Substitutions in a minibinder against bacterial glutaredoxin

Our target is a bacterial glutaredoxin, with this sequence: MSVKIYMTNWCPYCRNAKILLNNKGVSYEELNIDELGMTRDDLYDLTGGHTVPQIIINENSIGGFDDLFALHQSGDLDGLLDVSD

We start from a minibinder of 94 residues: SKLRIPISDELMNKIREVFDEIIDEHEEFFINLGESPDPEIKRAFEYFGEEPDAVAALGRIVRRENPKIYRKLARRLIEEDERLAAFVRDVENN

Co-folded model of the target and the binder:
């Protein structure tokens, strides 16, 4: 199982996403777009979204925090996180 | 709703660091706050890293929604750097 978060340092939604994943006991790779020299257009080309965070689970773009939270509320997130690489 | 005083980038980043600490200490409050459909809250979260006005707006939102957490935030800001008292006053007066 792989989880990646495209994020920036000063991002309350990114912090909320990390908190949610930490509470599920999930390890993730933080990809700071400013440190990587990525523009928001680069992020969009890669993930389908211009904003941070963008969450990738097992190479599938899930979307941003609202999308992650919706999966959490529906119970579908647990199923996605049980899938190994 | 706008920050009415000039604050340097250095000081603004110190403010953001203190906010990050408070967010980490009050996880459920900030998760729930981030779920709000309120456009004011959505804008503050979205632009927090880019706009000083959004940082001040988040301070006012926290003060309104949870005065106890706000008191911790304000105390930590002044402890971090006494020059941040001006930011705290701006939040409290607007």
């Amino acid at each position: 199982m792989s989880v990646k978060i495209y994020m920036t340092n000063w991002c309350p939604y990114c912090r909320n996403a990390k908190i949610l994943l930490n509470n599920k006991g999930v390890s993730y790779e933080e990809l700071n777009i400013d440190e990587l020299g990525m523009t928001r257009d680069d992020l969009y080309d890669l993930t389908g979204g211009h904003t941070v965070p963008q969450i990738i689970i097992n190479e599938n773009s899930i979307g941003g925090f609202d999308d992650l939270f919706a999966l959490h509320q529906s119970g579908d997130l647990d199923g996605l996180l049980d899938v190994s690489d | 709703s706008k920050l009415r005083i000039p604050i340097s980038d250095e000081l603004m980043n110190k403010i953001r660091e203190v906010f990050d600490e408070i967010i980490d200490e009050h996880e459920e409050f900030f998760i729930n706050l981030g779920e709000s459909p309120d456009p004011e809250i959505k804008r503050a979260f979205e632009y927090f890293g880019e706009e000083p006005d959004a940082v001040a707006a988040l301070g006012r939102i926290v003060r309104r929604e949870n005065p106890k957490i706000y008191r911790k935030l304000a105390r930590r800001l002044i402890e971090e750097d006494e020059r941040l008292a001006a930011f705290v006053r701006d939040v409290e007066n607007n």

The site on the target includes W10, T51 and V52 in loops, and P12, Y13, R15, N16, I19, L20, R40, F65 and F69 in helices. The binder's first helix runs past target W10, P12 and R15, its second lies along N16, I19, F65 and F69, and its third meets P12 and Y13. The loop after that helix reaches target W10, P12 and R40.

All the structures and effects on binding here are computed, and none comes from a laboratory experiment. Each candidate carries one substitution and is compared with the parent, meaning the best design so far.

We begin with G to Y at position 34, in the binder's second helix. With this substitution, affinity for the target is expected to decrease. The glycine only grazes target Y13 and N16, and the tyrosine cannot be placed with any certainty. There may be too little room for a ring where the helix passes the target, though that is an inference. We keep the glycine.

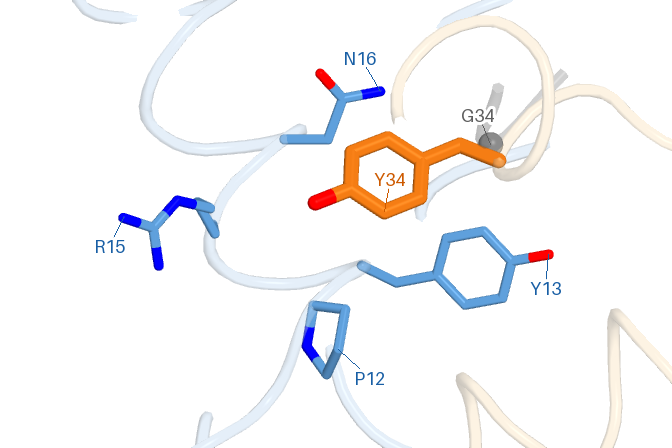
G to Y at binder position 34, with the old side chain in gray, the new one in orange, and target P12, Y13, R15 and N16 in blue. In every panel, a dashed line is a polar contact in that particular model; a bond that most other predictions lack is treated as absent in the text.

Next comes I to F at position 31, on the same helix, and this candidate's predicted affinity increases. Isoleucine rests against target N16 and I19. Phenylalanine keeps those neighbours and also reaches L20, F65 and F69, so the larger ring seems to fill out a hydrophobic, partly aromatic patch. That apparently outweighs the losses elsewhere: binder D20 stops resting on target R15, and the backbone of binder F30 loses its hydrogen bond to target N16. This candidate becomes the parent.

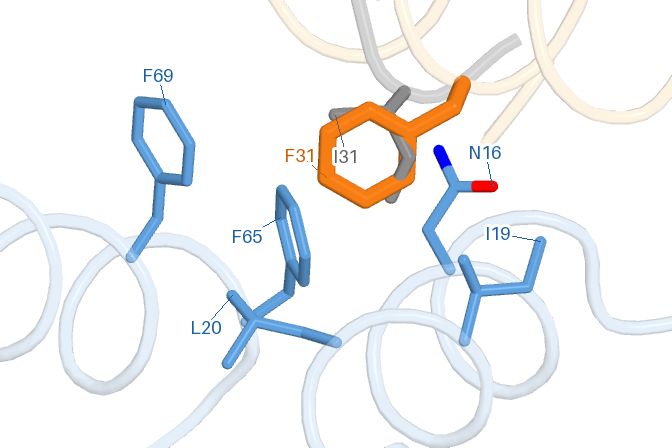
I to F at binder position 31, with target N16, I19, L20, F65 and F69.

Following R to V at position 16, in the first helix, the binder is predicted to bind more weakly. Both side chains touch target W10, so the contacts alone don't explain the loss. Perhaps the long arginine covers the indole ring better, or perhaps the branched valine suits the helix less. Arginine stays.

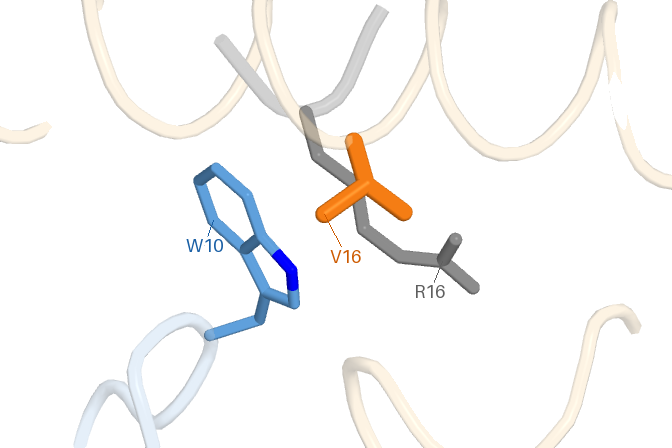
R to V at binder position 16, beside target W10.

The candidate with E to M at position 27 is expected to bind less strongly. This position in the second helix lies against target I19 before and after. You might think a hydrophobic side chain would make a better partner for isoleucine, but methionine finds no new neighbour, and the reason for the drop is unclear. The parent is unchanged.

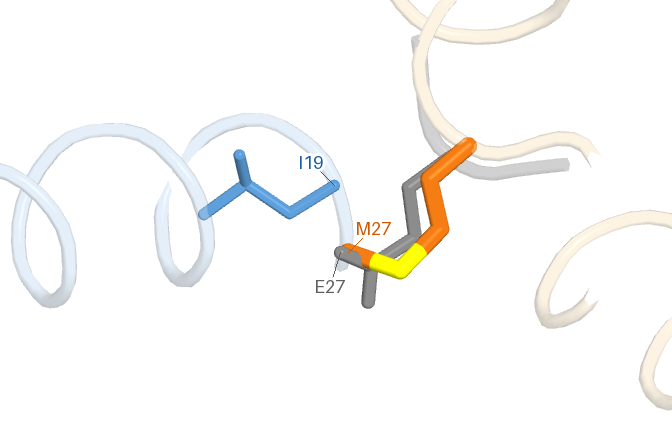
E to M at binder position 27, beside target I19.

After F to W at position 45, in the third helix, modelled binding deteriorates sharply. Phenylalanine sits against target P12 and Y13, a natural arrangement because aromatic rings stack well with both proline and tyrosine. Tryptophan meets the same residues, which suggests that the trouble lies in how its bulkier ring fits. We keep F45.

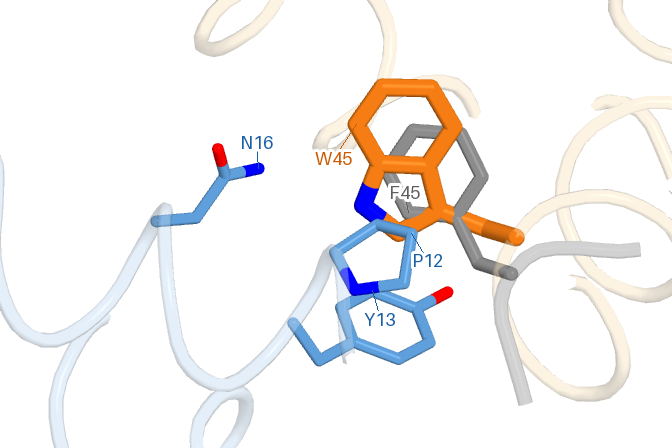
F to W at binder position 45, with target P12, Y13 and N16.

Substituting E to R at position 46, next door, strengthens predicted binding. Glutamate touches only target T51. Arginine retains that contact, lies against target Y13 and makes a hydrogen bond to the backbone of target V52. Its long side chain can donate a hydrogen bond to a backbone carbonyl, which a charged glutamate cannot, and that plausibly contributes to the gain. The parent now carries F31 and R46.

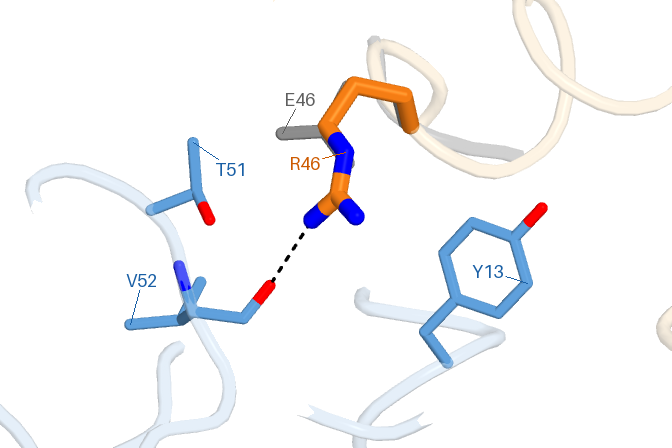
E to R at binder position 46, with target Y13, T51 and V52.

If we make F to W at position 45 in this new parent, affinity is expected to fall steeply. The ring still meets target P12 and Y13, and now N16 too. Elsewhere, binder G34 gains a backbone hydrogen bond to target Y13, and binder E35 touches target F65. But binder R46 leaves target T51, and the backbone hydrogen bond between binder G49 and target W10 disappears. The larger ring may be shifting the whole interface, and we set it aside.

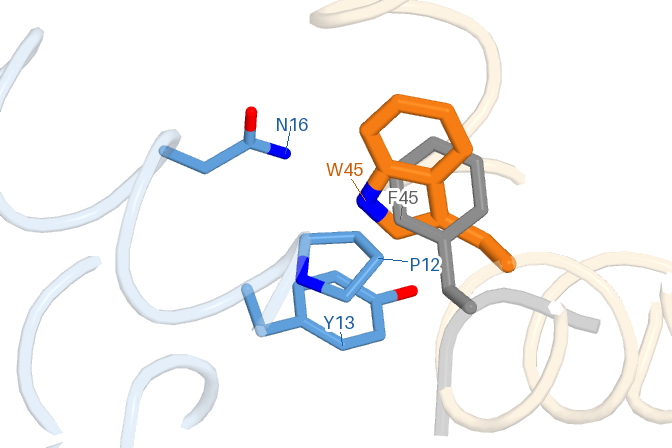
F to W at binder position 45 in the parent carrying R46, with target P12, Y13 and N16.

For N to D at position 13, in the first helix, the candidate's computed affinity is roughly maintained. Asparagine leans on target W10, whereas aspartate hardly reaches it. Since loosening this contact makes so little difference, it probably contributes little. The parent keeps its asparagine.

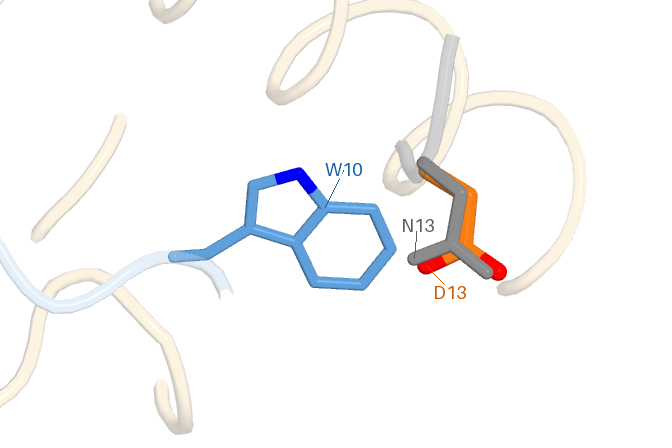
N to D at binder position 13, beside target W10.

Following F to I at position 45, the binder is predicted to bind far more weakly. Isoleucine is hydrophobic and still contacts target P12 and Y13, and binder G34 even gains a backbone hydrogen bond to that tyrosine. A likely reading is that a short, branched side chain cannot reproduce the flat face of phenylalanine. F45 remains.

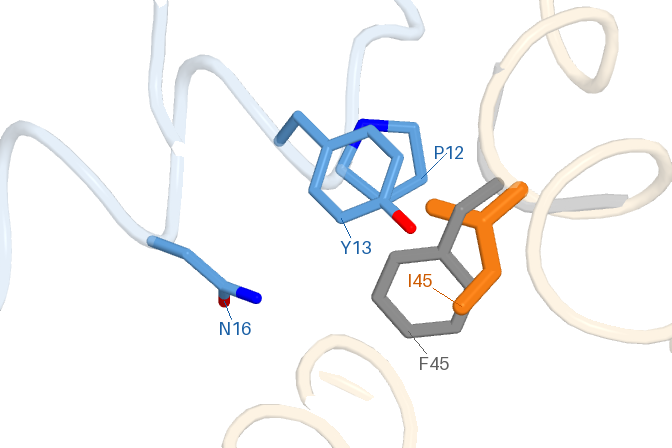
F to I at binder position 45, with target P12, Y13 and N16.

The candidate with D to E at position 20, in the first helix, is expected to bind about as strongly as the parent. Here the parent's aspartate only skims target W10 and R15. Glutamate, longer by one carbon, rests on W10 and forms a salt bridge with R15. An exposed salt bridge may repay little more than the cost of shedding water and ordering a flexible side chain. We stay with aspartate.

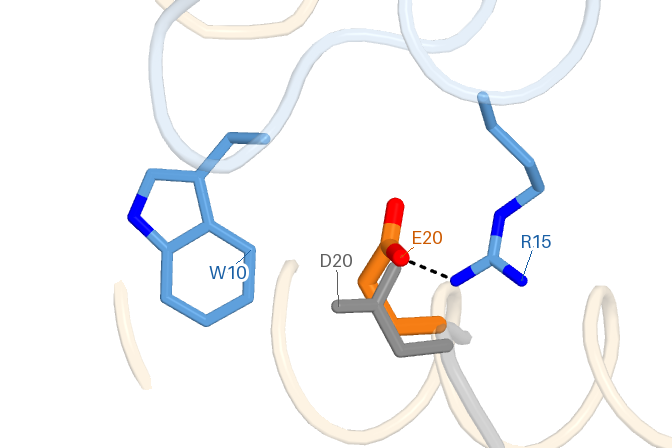
D to E at binder position 20, with target W10 and R15.

After F to M at position 45, predicted binding deteriorates. Methionine lies against target P12 and Y13, just as phenylalanine does. Its flexible chain can presumably adapt to that surface to a degree, but it lacks the rigid aromatic face. The substitution is not carried forward.

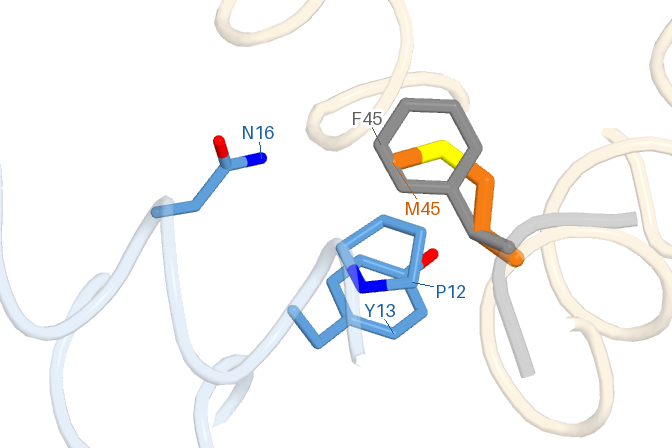
F to M at binder position 45, with target P12, Y13 and N16.

Substituting I to M at position 23, in the first helix, strengthens modelled binding. Both residues rest against target R15, so no new partner accounts for the gain. Unbranched methionine may lie more comfortably along the hydrocarbon part of the arginine, and it generally favors a helix more than isoleucine does. M23 joins F31 and R46 in the parent.

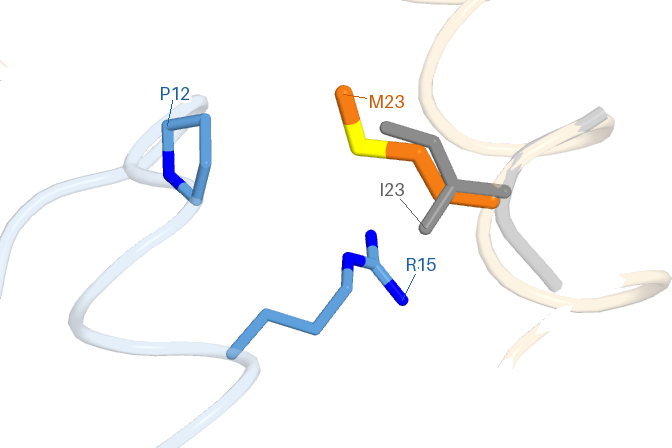
I to M at binder position 23, with target P12 and R15.

With F to A at position 45, affinity is expected to decrease greatly. Alanine still touches target P12 and Y13, but a methyl group can cover much less of them than a ring. Other contacts rearrange: binder E17 and D20 settle against target W10 while binder N13 leaves it, binder K42 forms a salt bridge with target D66, and binder R46 loses target Y13. The additions apparently cannot make up for the missing ring, so phenylalanine stays.

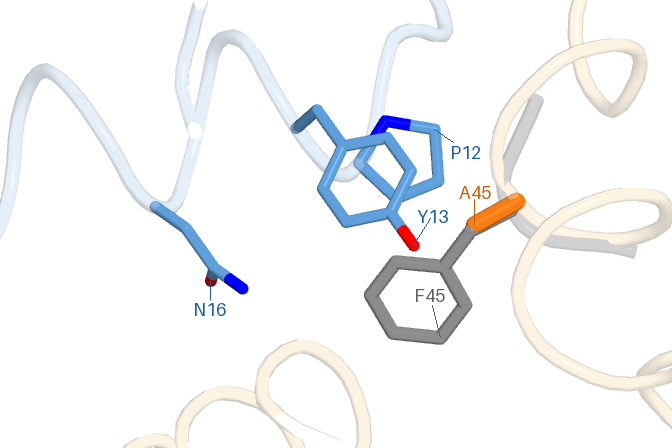
F to A at binder position 45, with target P12, Y13 and N16.

For E to A at position 17, in the first helix, the candidate's predicted affinity holds about level. Neither side chain does more than brush target W10, although binder M23 picks up a contact with target P12. The glutamate seems to matter little here, but with no clear gain the parent stands.

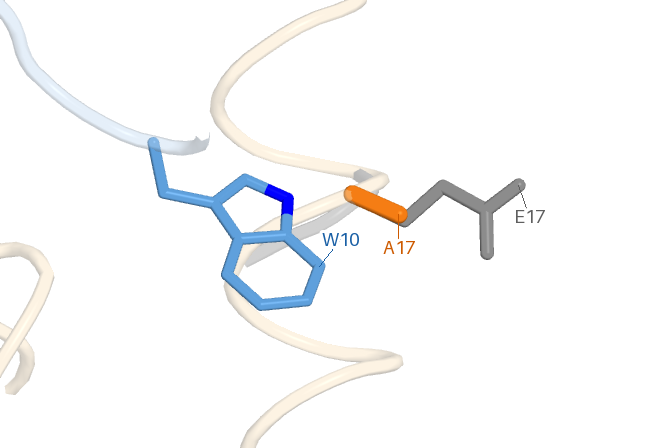
E to A at binder position 17, beside target W10.

Following V to A at position 55, in the fourth helix, the binder is computed to bind more weakly. Neither residue has a lasting contact with the target, so the effect is presumably indirect, perhaps through looser packing within the binder. The interface does shift: binder E17 and D20 move against target W10, binder N13 moves off it, and binder M23 meets target P12. We keep the valine.

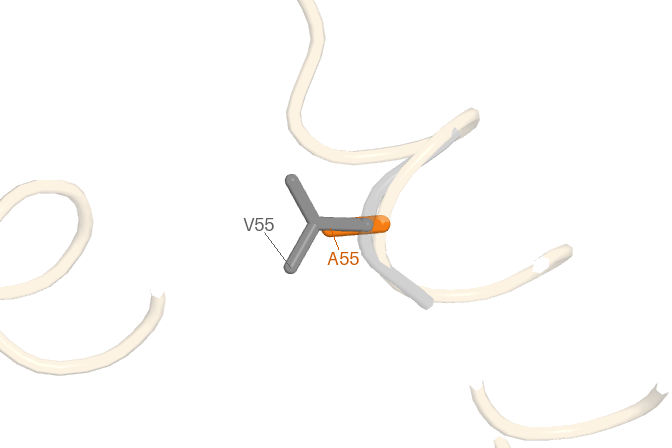
V to A at binder position 55, with no target residue near enough to be drawn.

The candidate with E to D at position 27 is expected to bind about as strongly as the parent. The shorter aspartate largely gives up the contact with target I19, while binder K42 gains a salt bridge with target D66. Set beside the methionine result, this suggests that an acidic or polar side chain matters more here than touching I19. Glutamate is retained.

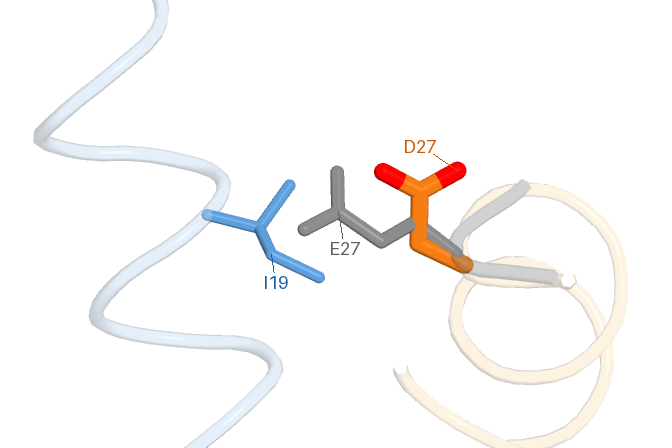
E to D at binder position 27, beside target I19.

The best design overall therefore combines I to M at position 23, I to F at position 31 and E to R at position 46. It is predicted to bind far better than the starting design, and its interface is modelled with confidence. Here is its sequence: SKLRIPISDELMNKIREVFDEIMDEHEEFFFNLGESPDPEIKRAFRYFGEEPDAVAALGRIVRRENPKIYRKLARRLIEEDERLAAFVRDVENN

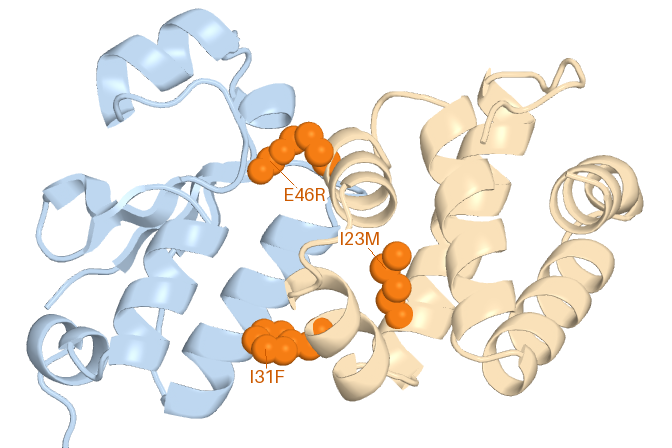
The whole final complex, with the target in pale blue, the binder in pale orange and the side chains that differ from the start as orange spheres.

So what does this target want from a binder? The predictions favor phenylalanine at binder position 45, against target P12 and Y13, and another at position 31, reaching from target N16 and I19 to L20, F65 and F69. They favor arginine at position 46, where it meets target Y13 and T51 and bonds to the backbone of V52, and methionine at position 23, along target R15. Around these, binder R16 and F48 lie against target W10, and binder G49 bonds to its backbone. Binder D20 and D24 pair with target R15, and binder E50 with target R40, though positions 24, 48, 49 and 50 are untested.

The predictions tolerate the substitutions tried at binder positions 13, 17 and 20, and either acid at 27. They advise against tyrosine at 34, valine at 16, methionine at 27 and alanine at 55. Above all, they favor leaving the phenylalanine at 45 alone: methionine lowers predicted binding, and tryptophan, isoleucine and alanine lower it greatly, even though each still touches target P12 and Y13.